Changing a minibinder against an Actinomadura acetyltransferase

The target, a RimJ/RimL family N-acetyltransferase or one domain of it: MNDVATLPLRTERLLLPAWRDDFAADLAAMTGDPRVARHPGQRPWTRAHAAERHRRALDHWSRHGFGWRAVLDAADATFLGVVSLSWLDDALPGIDDPALEIGWWAVADAWGRGTAPEAAGAVLDEAFTRVRIALVVARCAPANRASERVMRKLAMTRHRAVPGLLVYLARPQSPHFSPPGAR

The starting binder, 68 residues long: MKLLYSTDMQFDTFDAAYKFAKEFVDDWDENGDPNITLTPYFYKHKNPEDPNDPFYSFKIYMTDDDDD

Modelled complex:
Amino acid sequence: MNDVATLPLRTERLLLPAWRDDFAADLAAMTGDPRVARHPGQRPWTRAHAAERHRRALDHWSRHGFGWRAVLDAADATFLGVVSLSWLDDALPGIDDPALEIGWWAVADAWGRGTAPEAAGAVLDEAFTRVRIALVVARCAPANRASERVMRKLAMTRHRAVPGLLVYLARPQSPHFSPPGAR
Amino acid sequence: MKLLYSTDMQFDTFDAAYKFAKEFVDDWDENGDPNITLTPYFYKHKNPEDPNDPFYSFKIYMTDDDDD
């Protein structure tokens, strides 16, 4: 039973293993790449920050049985990025139910290939089927149109109660969680 | 006061962090509720890899100035 949670998710092109200690170097390389820090005046993460986030990702798995997943190319295991899944700790207007937050980032060489929506779609499915949460949130700065495009590709819906921030929601599609009158 | 936005982004200078955070405030001033104020807070961080190379971040908080 516990081993099922850590089994890789698989999509058409990707493998998404649970975050492991041996991904620390891949994380540091991705987040330390200047191409990934694309906003004016943004710098790559320090190694210390990458190490801190790596440890927090391992701890989240240990504590909650879900968390970050590495995104690997299914053909050759090349590290392509991360999809995060964690408890939403912040109070957001109009969100009163327990929710998870999903996020994603990818190495520069993986951009423009549909990697993020494919990977995040698998993690959303895990959130609804194995973790069994009723609500997943994604959010980003207003200028981050790339992340907003991924949210739309995932069929997430805009949550308008949080002005000044792009917030999107996903809910399970089962009849139990469907709008009134649906099967 | 409620935390609206926090990010793992790290910036080279206060001015760079300020310019990025200003996008949130400017968007809100144009499109948002006049009873709600967005306030950026900026943080200077020591760089453990180089004490002479600090970096900056920010958080955005919201407050409702309706005191009824």

The site includes the target's loop from His39 to Thr46, the adjoining helix bearing Arg47, His49 and Arg53, and loops at Asp90 to Pro93 and Ala161 to Leu165. Every structure and binding effect here is computed, and none is measured. Each step changes binder residues in the parent sequence, meaning the best design so far.

Step 1. Binder Tyr5, in the first strand, rests on target Leu165, and helical Trp28 on target Pro163. Loop residue Gln10 lies against the target's Arg43, Trp45 and His49 and hydrogen-bonds to the Arg43 and Thr46 backbone. Which binds more strongly, p.Tyr5Phe + p.Gln10Tyr + p.Trp28Phe or the parent sequence?

Prediction: Neither; they look equivalent, so the parent stays. Both phenylalanines keep the old partners, and Tyr10 trades the Thr46 bond for one to target His49, perhaps an even exchange.

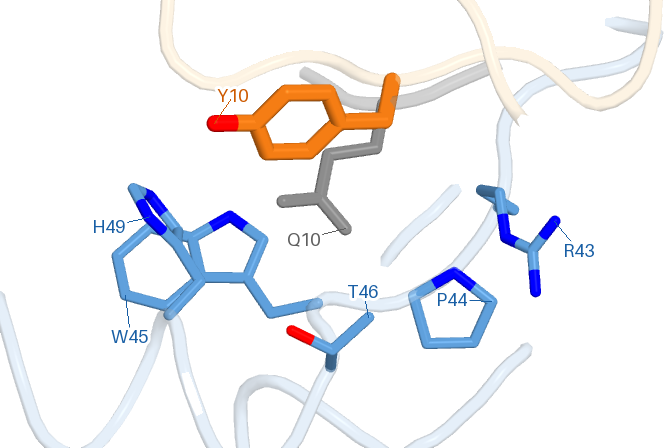
The p.Gln10Tyr change beside target Arg43, Trp45, Thr46 and His49, with the old side chain gray, the new one orange and target residues blue. Throughout, dashed lines are the polar contacts of just the one model drawn; the text counts only contacts that most of the models share.

Step 2. Binder loop residue Asp8 forms a salt bridge with target Arg53 and hydrogen bonds with Trp45 and His49. Binder Asp53, also in a loop, pairs with target Arg43. Is p.Asp8Thr + p.Asp53Asn a downgrade?

Prediction: Yes, and it is dropped. The variant has no reliable placement on the target. Removing negative charges that face arginines is a plausible cause, though the changes cannot be judged separately.

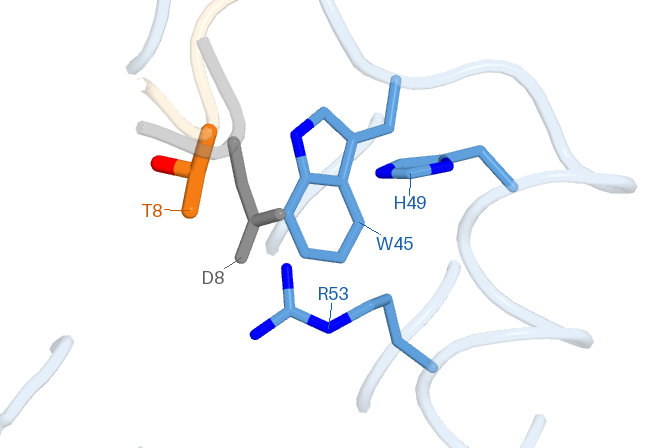
The p.Asp8Thr change near target Trp45, His49 and Arg53.

Step 3. Binder loop residue Glu49 touches target Thr46 and bonds to the Arg47 backbone, while Asp8 holds target Arg53. What is the expected effect of p.Asp8Asn + p.Glu49Trp?

Prediction: Diminished binding, so the parent stays. The binding geometry is uncertain. Asparagine has aspartate's shape but cannot form a salt bridge, and the bulky tryptophan may also interfere.

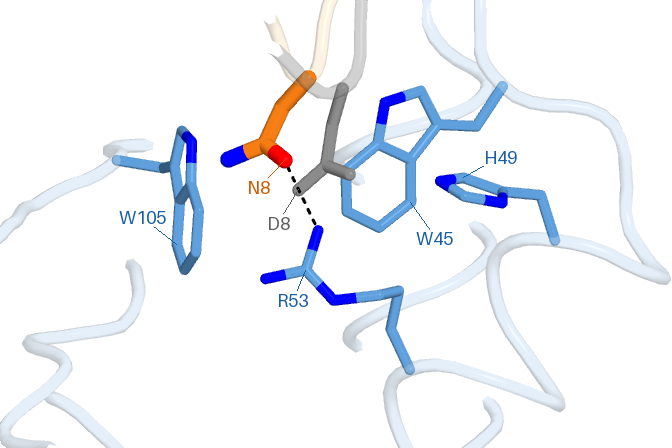
The p.Asp8Asn change with target Trp45, His49, Arg53 and Trp105.

Step 4. Binder Ala16, in the helix, sits against target Gly41, and loop residue Asn47 only grazes target Arg43 and Thr46. Following p.Ala16Gly + p.Asn47Ile, how does the binder compare?

Prediction: It binds comparably and is not adopted. With no dependable model of this complex, that is weak evidence that either position is tolerant.

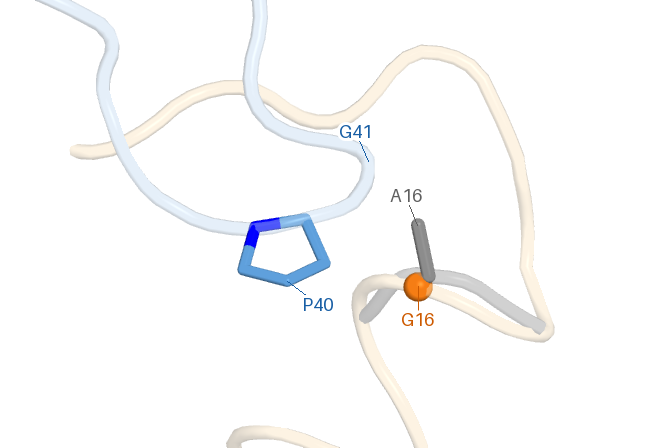
The p.Ala16Gly change beside target Pro40 and Gly41.

Step 5. Next to Asp8 and its salt bridge, binder Met9 lies on target His39 and Gln42; binder Glu49 meets target Thr46 and Arg47. Which binds more strongly, p.Asp8His + p.Met9Leu + p.Glu49Asp or the parent sequence?

Prediction: The parent, which stays. The variant's position is unresolved. Lost charge at position 8 is again a suspect, since histidine cannot replace a carboxylate against arginine.

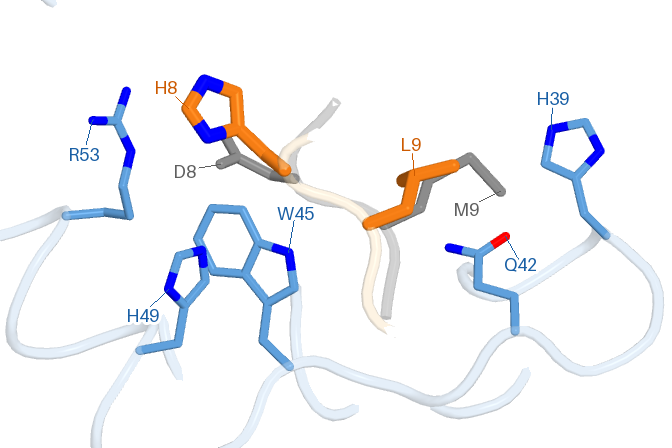
The p.Asp8His and p.Met9Leu changes among target His39, Gln42, Trp45, His49 and Arg53.

Step 6. Binder Leu4, in the first strand, nestles against target Val162 and Leu165, and binder Asp53 pairs with target Arg43. Should p.Leu4Lys + p.Asp53Glu count as a downgrade?

Prediction: Yes, and it is discarded. No trustworthy arrangement emerges. Lysine may suit the nonpolar patch poorly, or the longer glutamate may misplace its charge.

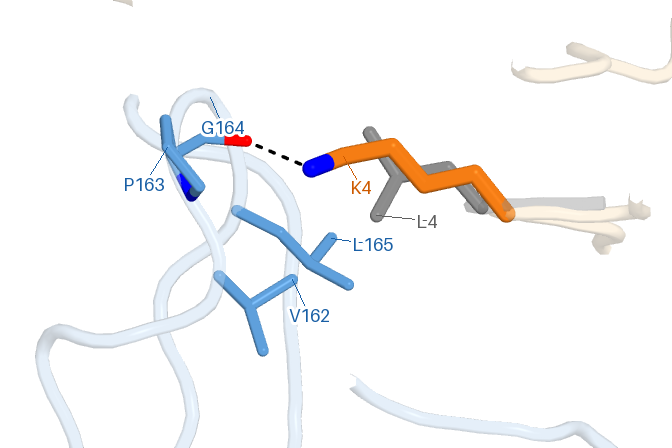
The p.Leu4Lys change near target Val162 to Leu165.

Step 7. Binder strand residue Leu3 brushes target Asp90 and Ala91, Asp8 pairs with target Arg53, and loop residue Phe11 leans on target Gln42. What should p.Leu3Ile + p.Asp8Asn + p.Phe11Tyr do to binding?

Prediction: Weaken it, so the parent stays. The complex is again poorly defined. The other changes are conservative, which points toward the neutralized Asp8 without isolating it.

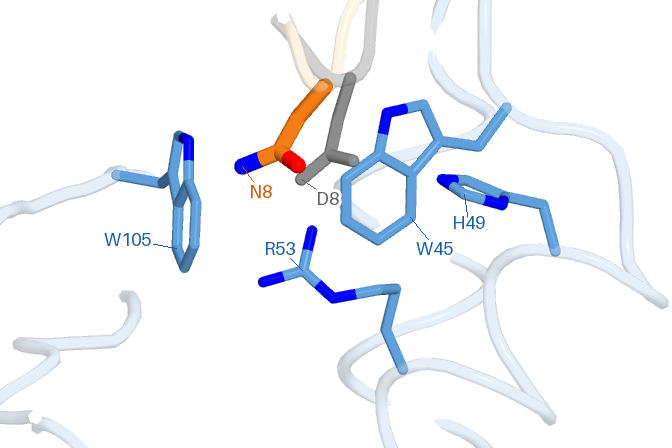
The p.Asp8Asn change beside target Trp45, His49 and Arg53.

Step 8. Binder Phe11 touches target Gln42, and binder Glu49 lies by target Thr46 and Arg47. How does the binder fare after p.Phe11Glu + p.Glu49Lys?

Prediction: It binds worse and is set aside. Its contacts cannot be read reliably, but lysine could repel target Arg47, and losing the phenyl ring could loosen the binder's loop.

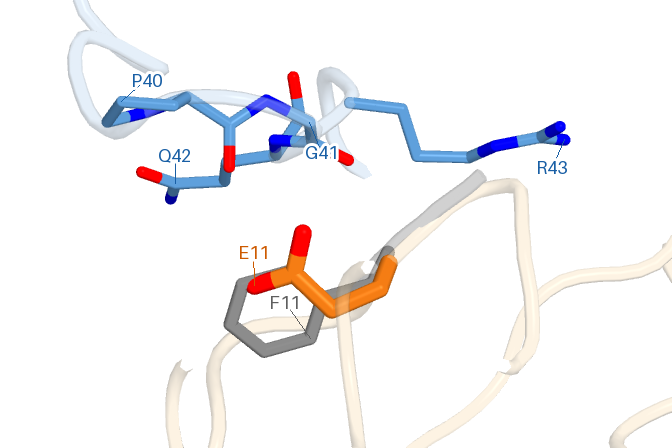
The p.Phe11Glu change, laid onto the parent's pose, near target Pro40 to Arg43.

Step 9. Binder Met62, in the third strand, touches target Pro93, and binder Glu49 bonds to the target's Arg47 backbone. Which ranks higher, p.Glu49Asp + p.Met62Trp or the parent sequence?

Prediction: The variant appears stronger and becomes the parent. Trp62 spreads across target Ala91, Leu92 and Pro93 and hydrogen-bonds to the Ala91 backbone, while binder Ile36 also reaches Pro93. Asp49 makes only glancing contact, so the tryptophan is the likelier, though unproven, contributor.

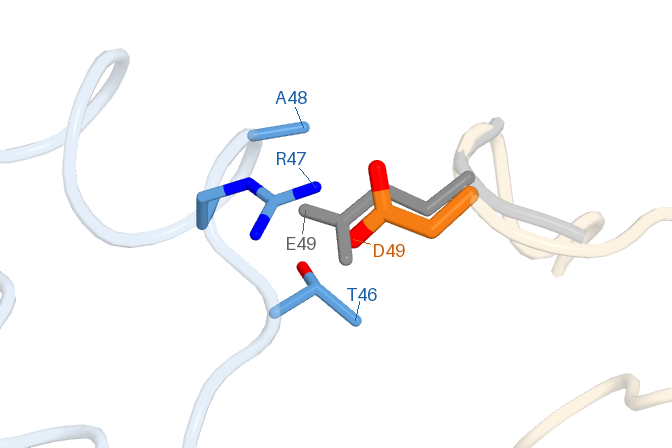
The p.Glu49Asp change beside target Thr46, Arg47 and Ala48.

Step 10. Binder Leu38, in the second strand, meets target Pro163, and Phe55, in the third, lies on target Arg43 and Thr46. Is p.Leu38Val + p.Phe55Tyr a downgrade?

Prediction: No, an upgrade, and both changes carry forward. Val38 loses steady contact and Tyr55 keeps the same partners, so these contacts do not explain the gain. A slight repositioning may help, as binder Lys2 and Leu3 now engage target Asp90.

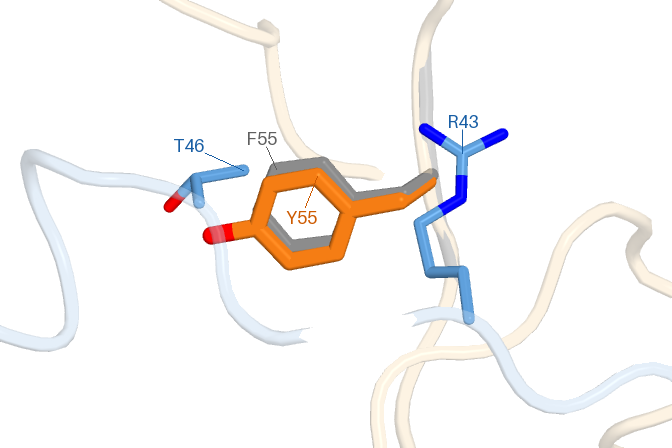
The p.Phe55Tyr change against target Arg43 and Thr46.

Step 11. Binder loop residue Asp12 pairs backbones with target Gly41 and forms a salt bridge with Arg43. Helical Asp27 bonds to the target's Gly164 backbone, and Lys44, in the second strand, has no stable partner. What is expected of p.Asp12Asn + p.Asp27Ala + p.Lys44Glu?

Prediction: Enhanced binding, making this the parent. Asn12 keeps the backbone pairing, hydrogen-bonds to target Arg43 and adds a bond to the Gly41 backbone, which an amide can donate and a carboxylate cannot. Ala27 scarcely reaches the target, and Glu44 makes no steady contact. The added bond may help, as may removing charge beside target Pro163 and Gly164.

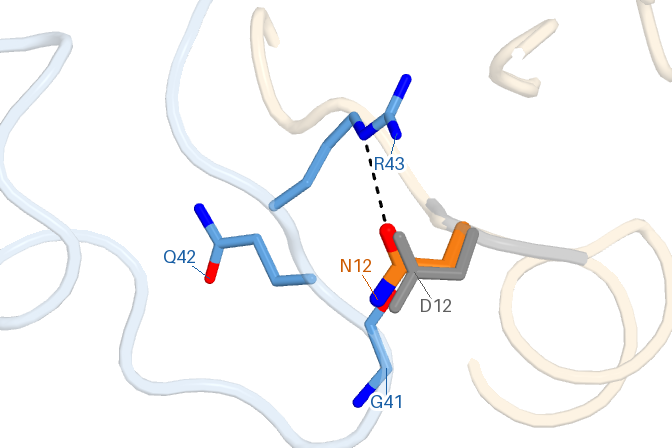
The p.Asp12Asn change with target Gly41, Gln42 and Arg43.

Step 12. Binder Leu4 now meets target Pro93, Val162 and Arg139. Gln10 retains its bonds to the target's Arg43 and Thr46 backbone, and Ala27 skims target Pro163 and Gly164. Following p.Leu4Phe + p.Gln10Tyr + p.Ala27Tyr, how does binding compare?

Prediction: It is worse, and the parent stays. The rings add contact with target Leu165, Pro163 and Gly164. However, Tyr10 bonds to target His49 in place of Thr46, binder Asp8 loses its His49 bond, and Asn12 its Arg43 bond. These losses may outweigh the extra packing.

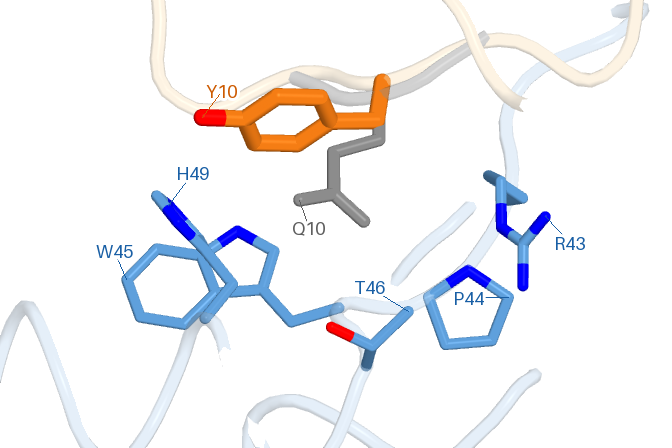
The p.Gln10Tyr change beside target Arg43 to Thr46 and His49.

Step 13. Binder Asp8 engages target Trp45, His49 and Arg53, and binder Asn12 bonds to target Gly41 and Arg43. Which binds more strongly, p.Asp8Glu + p.Asn12His or the parent sequence?

Prediction: They look equivalent, so the parent stays. Glu8 loses the His49 bond but keeps the Arg53 salt bridge, and His12 keeps the Gly41 backbone pairing. Set beside the earlier replacements, this suggests that charge matters more than length at position 8.

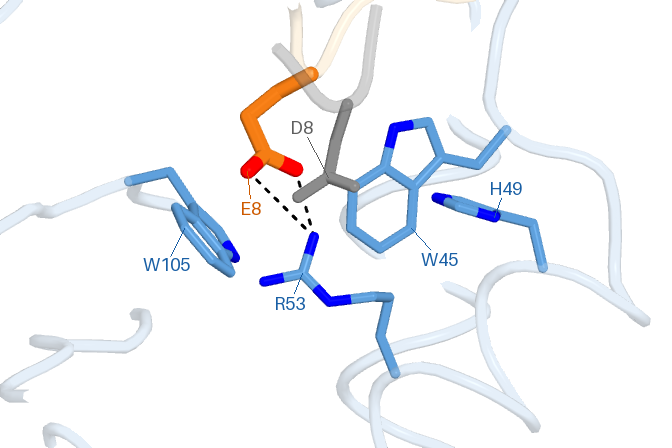
The p.Asp8Glu change near target Trp45, His49 and Arg53.

Step 14. Binder strand residue Lys2 touches target Asp90, Gln10 lies along target Arg43, Trp45 and His49, and Trp28 covers target Pro93 and Ala161 to Pro163. Is p.Lys2Arg + p.Gln10Phe + p.Trp28Phe a downgrade?

Prediction: No, essentially a lateral move, and it is not kept. Arg2 stays on Asp90, and Phe28 shifts to target Val162 through Gly164. Phe10 loses the Thr46 bond but preserves backbone pairing and packing, which may suffice here.

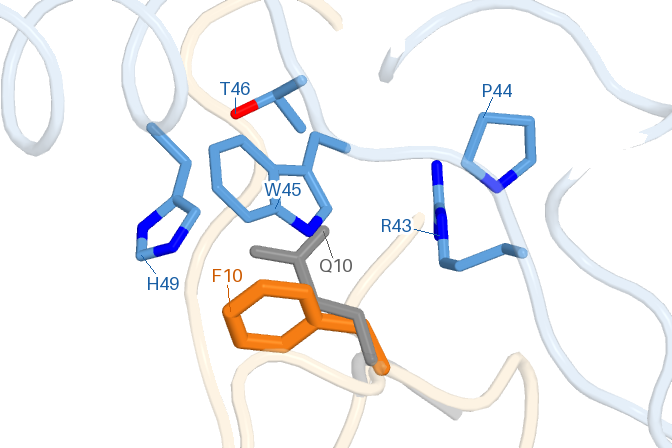
The p.Gln10Phe change against target Arg43, Trp45 and His49.

Step 15. Binder Leu3 bonds to target Asp90, Asn12 to target Gly41 and Arg43, and loop residue Pro48 rests on target Ala48. What effect is expected from p.Leu3Ile + p.Asn12Phe + p.Pro48Ser?

Prediction: None to speak of, so the parent stays. Ile3 pairs backbones with target Ala91, while Ser48 hardly touches its neighbor. Phe12 keeps the Gly41 backbone pairing and lies on target Gln42 and Arg43, possibly offsetting the lost side-chain bonds.

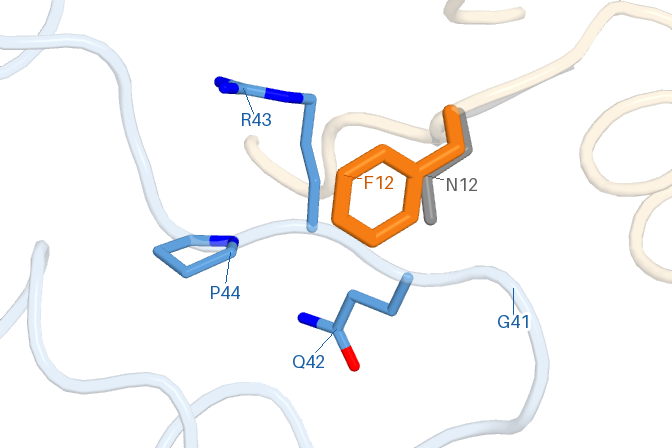
The p.Asn12Phe change beside target Gly41 to Pro44.

Step 16. Binder Trp62 covers target Ala91 to Pro93 and bonds to the Ala91 backbone. After p.Trp62Arg, how does the binder compare?

Prediction: It binds better and replaces the parent, a gain attributable to this single change. Arg62 keeps the hydrogen bond and the Ala91 and Pro93 contacts but leaves Leu92. The binder's first strand adjusts, giving up bonds to target Asp90 and Arg139 as Leu3 pairs backbones with Ala91. The flexible arginine may permit a better fit, though the contacts do not settle why.

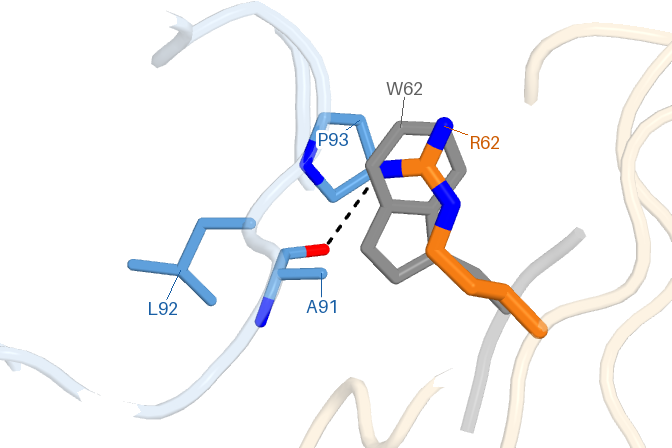
The p.Trp62Arg change beside target Ala91, Leu92 and Pro93.

The best design carries p.Asp12Asn + p.Asp27Ala + p.Leu38Val + p.Lys44Glu + p.Glu49Asp + p.Phe55Tyr + p.Trp62Arg. It is predicted to bind far better than the start, with a confidently modelled interface.

Its sequence: MKLLYSTDMQFNTFDAAYKFAKEFVDAWDENGDPNITVTPYFYEHKNPDDPNDPYYSFKIYRTDDDDD

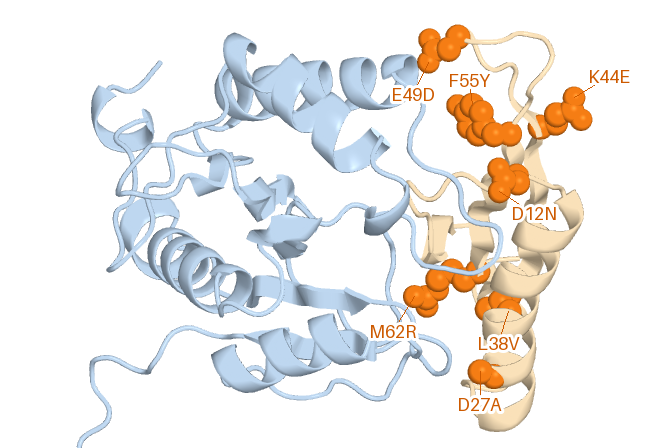
The whole final complex, with the target pale blue, the binder pale orange and side chains that differ from the start as orange spheres.

The predictions favor acidic binder residues facing the target's arginines: Asp8, or glutamate there, at Arg53, Asp53 at Arg43, and Asp49, which forms a salt bridge with Arg47 in the final model. Binder positions 10 and 12 pair backbones with target Arg43 and Gly41; glutamine and asparagine suit them, and rings bring no predicted gain in the combinations tried. Nonpolar binder residues Leu4, Tyr5, Phe24 and Trp28 cover the target's Pro93 and Val162 to Leu165, while Met9, Phe20 and Tyr55 line its His39 to Thr46 loop. Position 62 favors a long side chain that donates a hydrogen bond to the target's Ala91 backbone, with arginine the best tried.

Although the evidence comes from combined changes, the predictions argue against removing the charge at binder position 8, replacing Asp53, placing lysine at 4 or 49, or adding bulk at the expense of the loop's hydrogen bonds.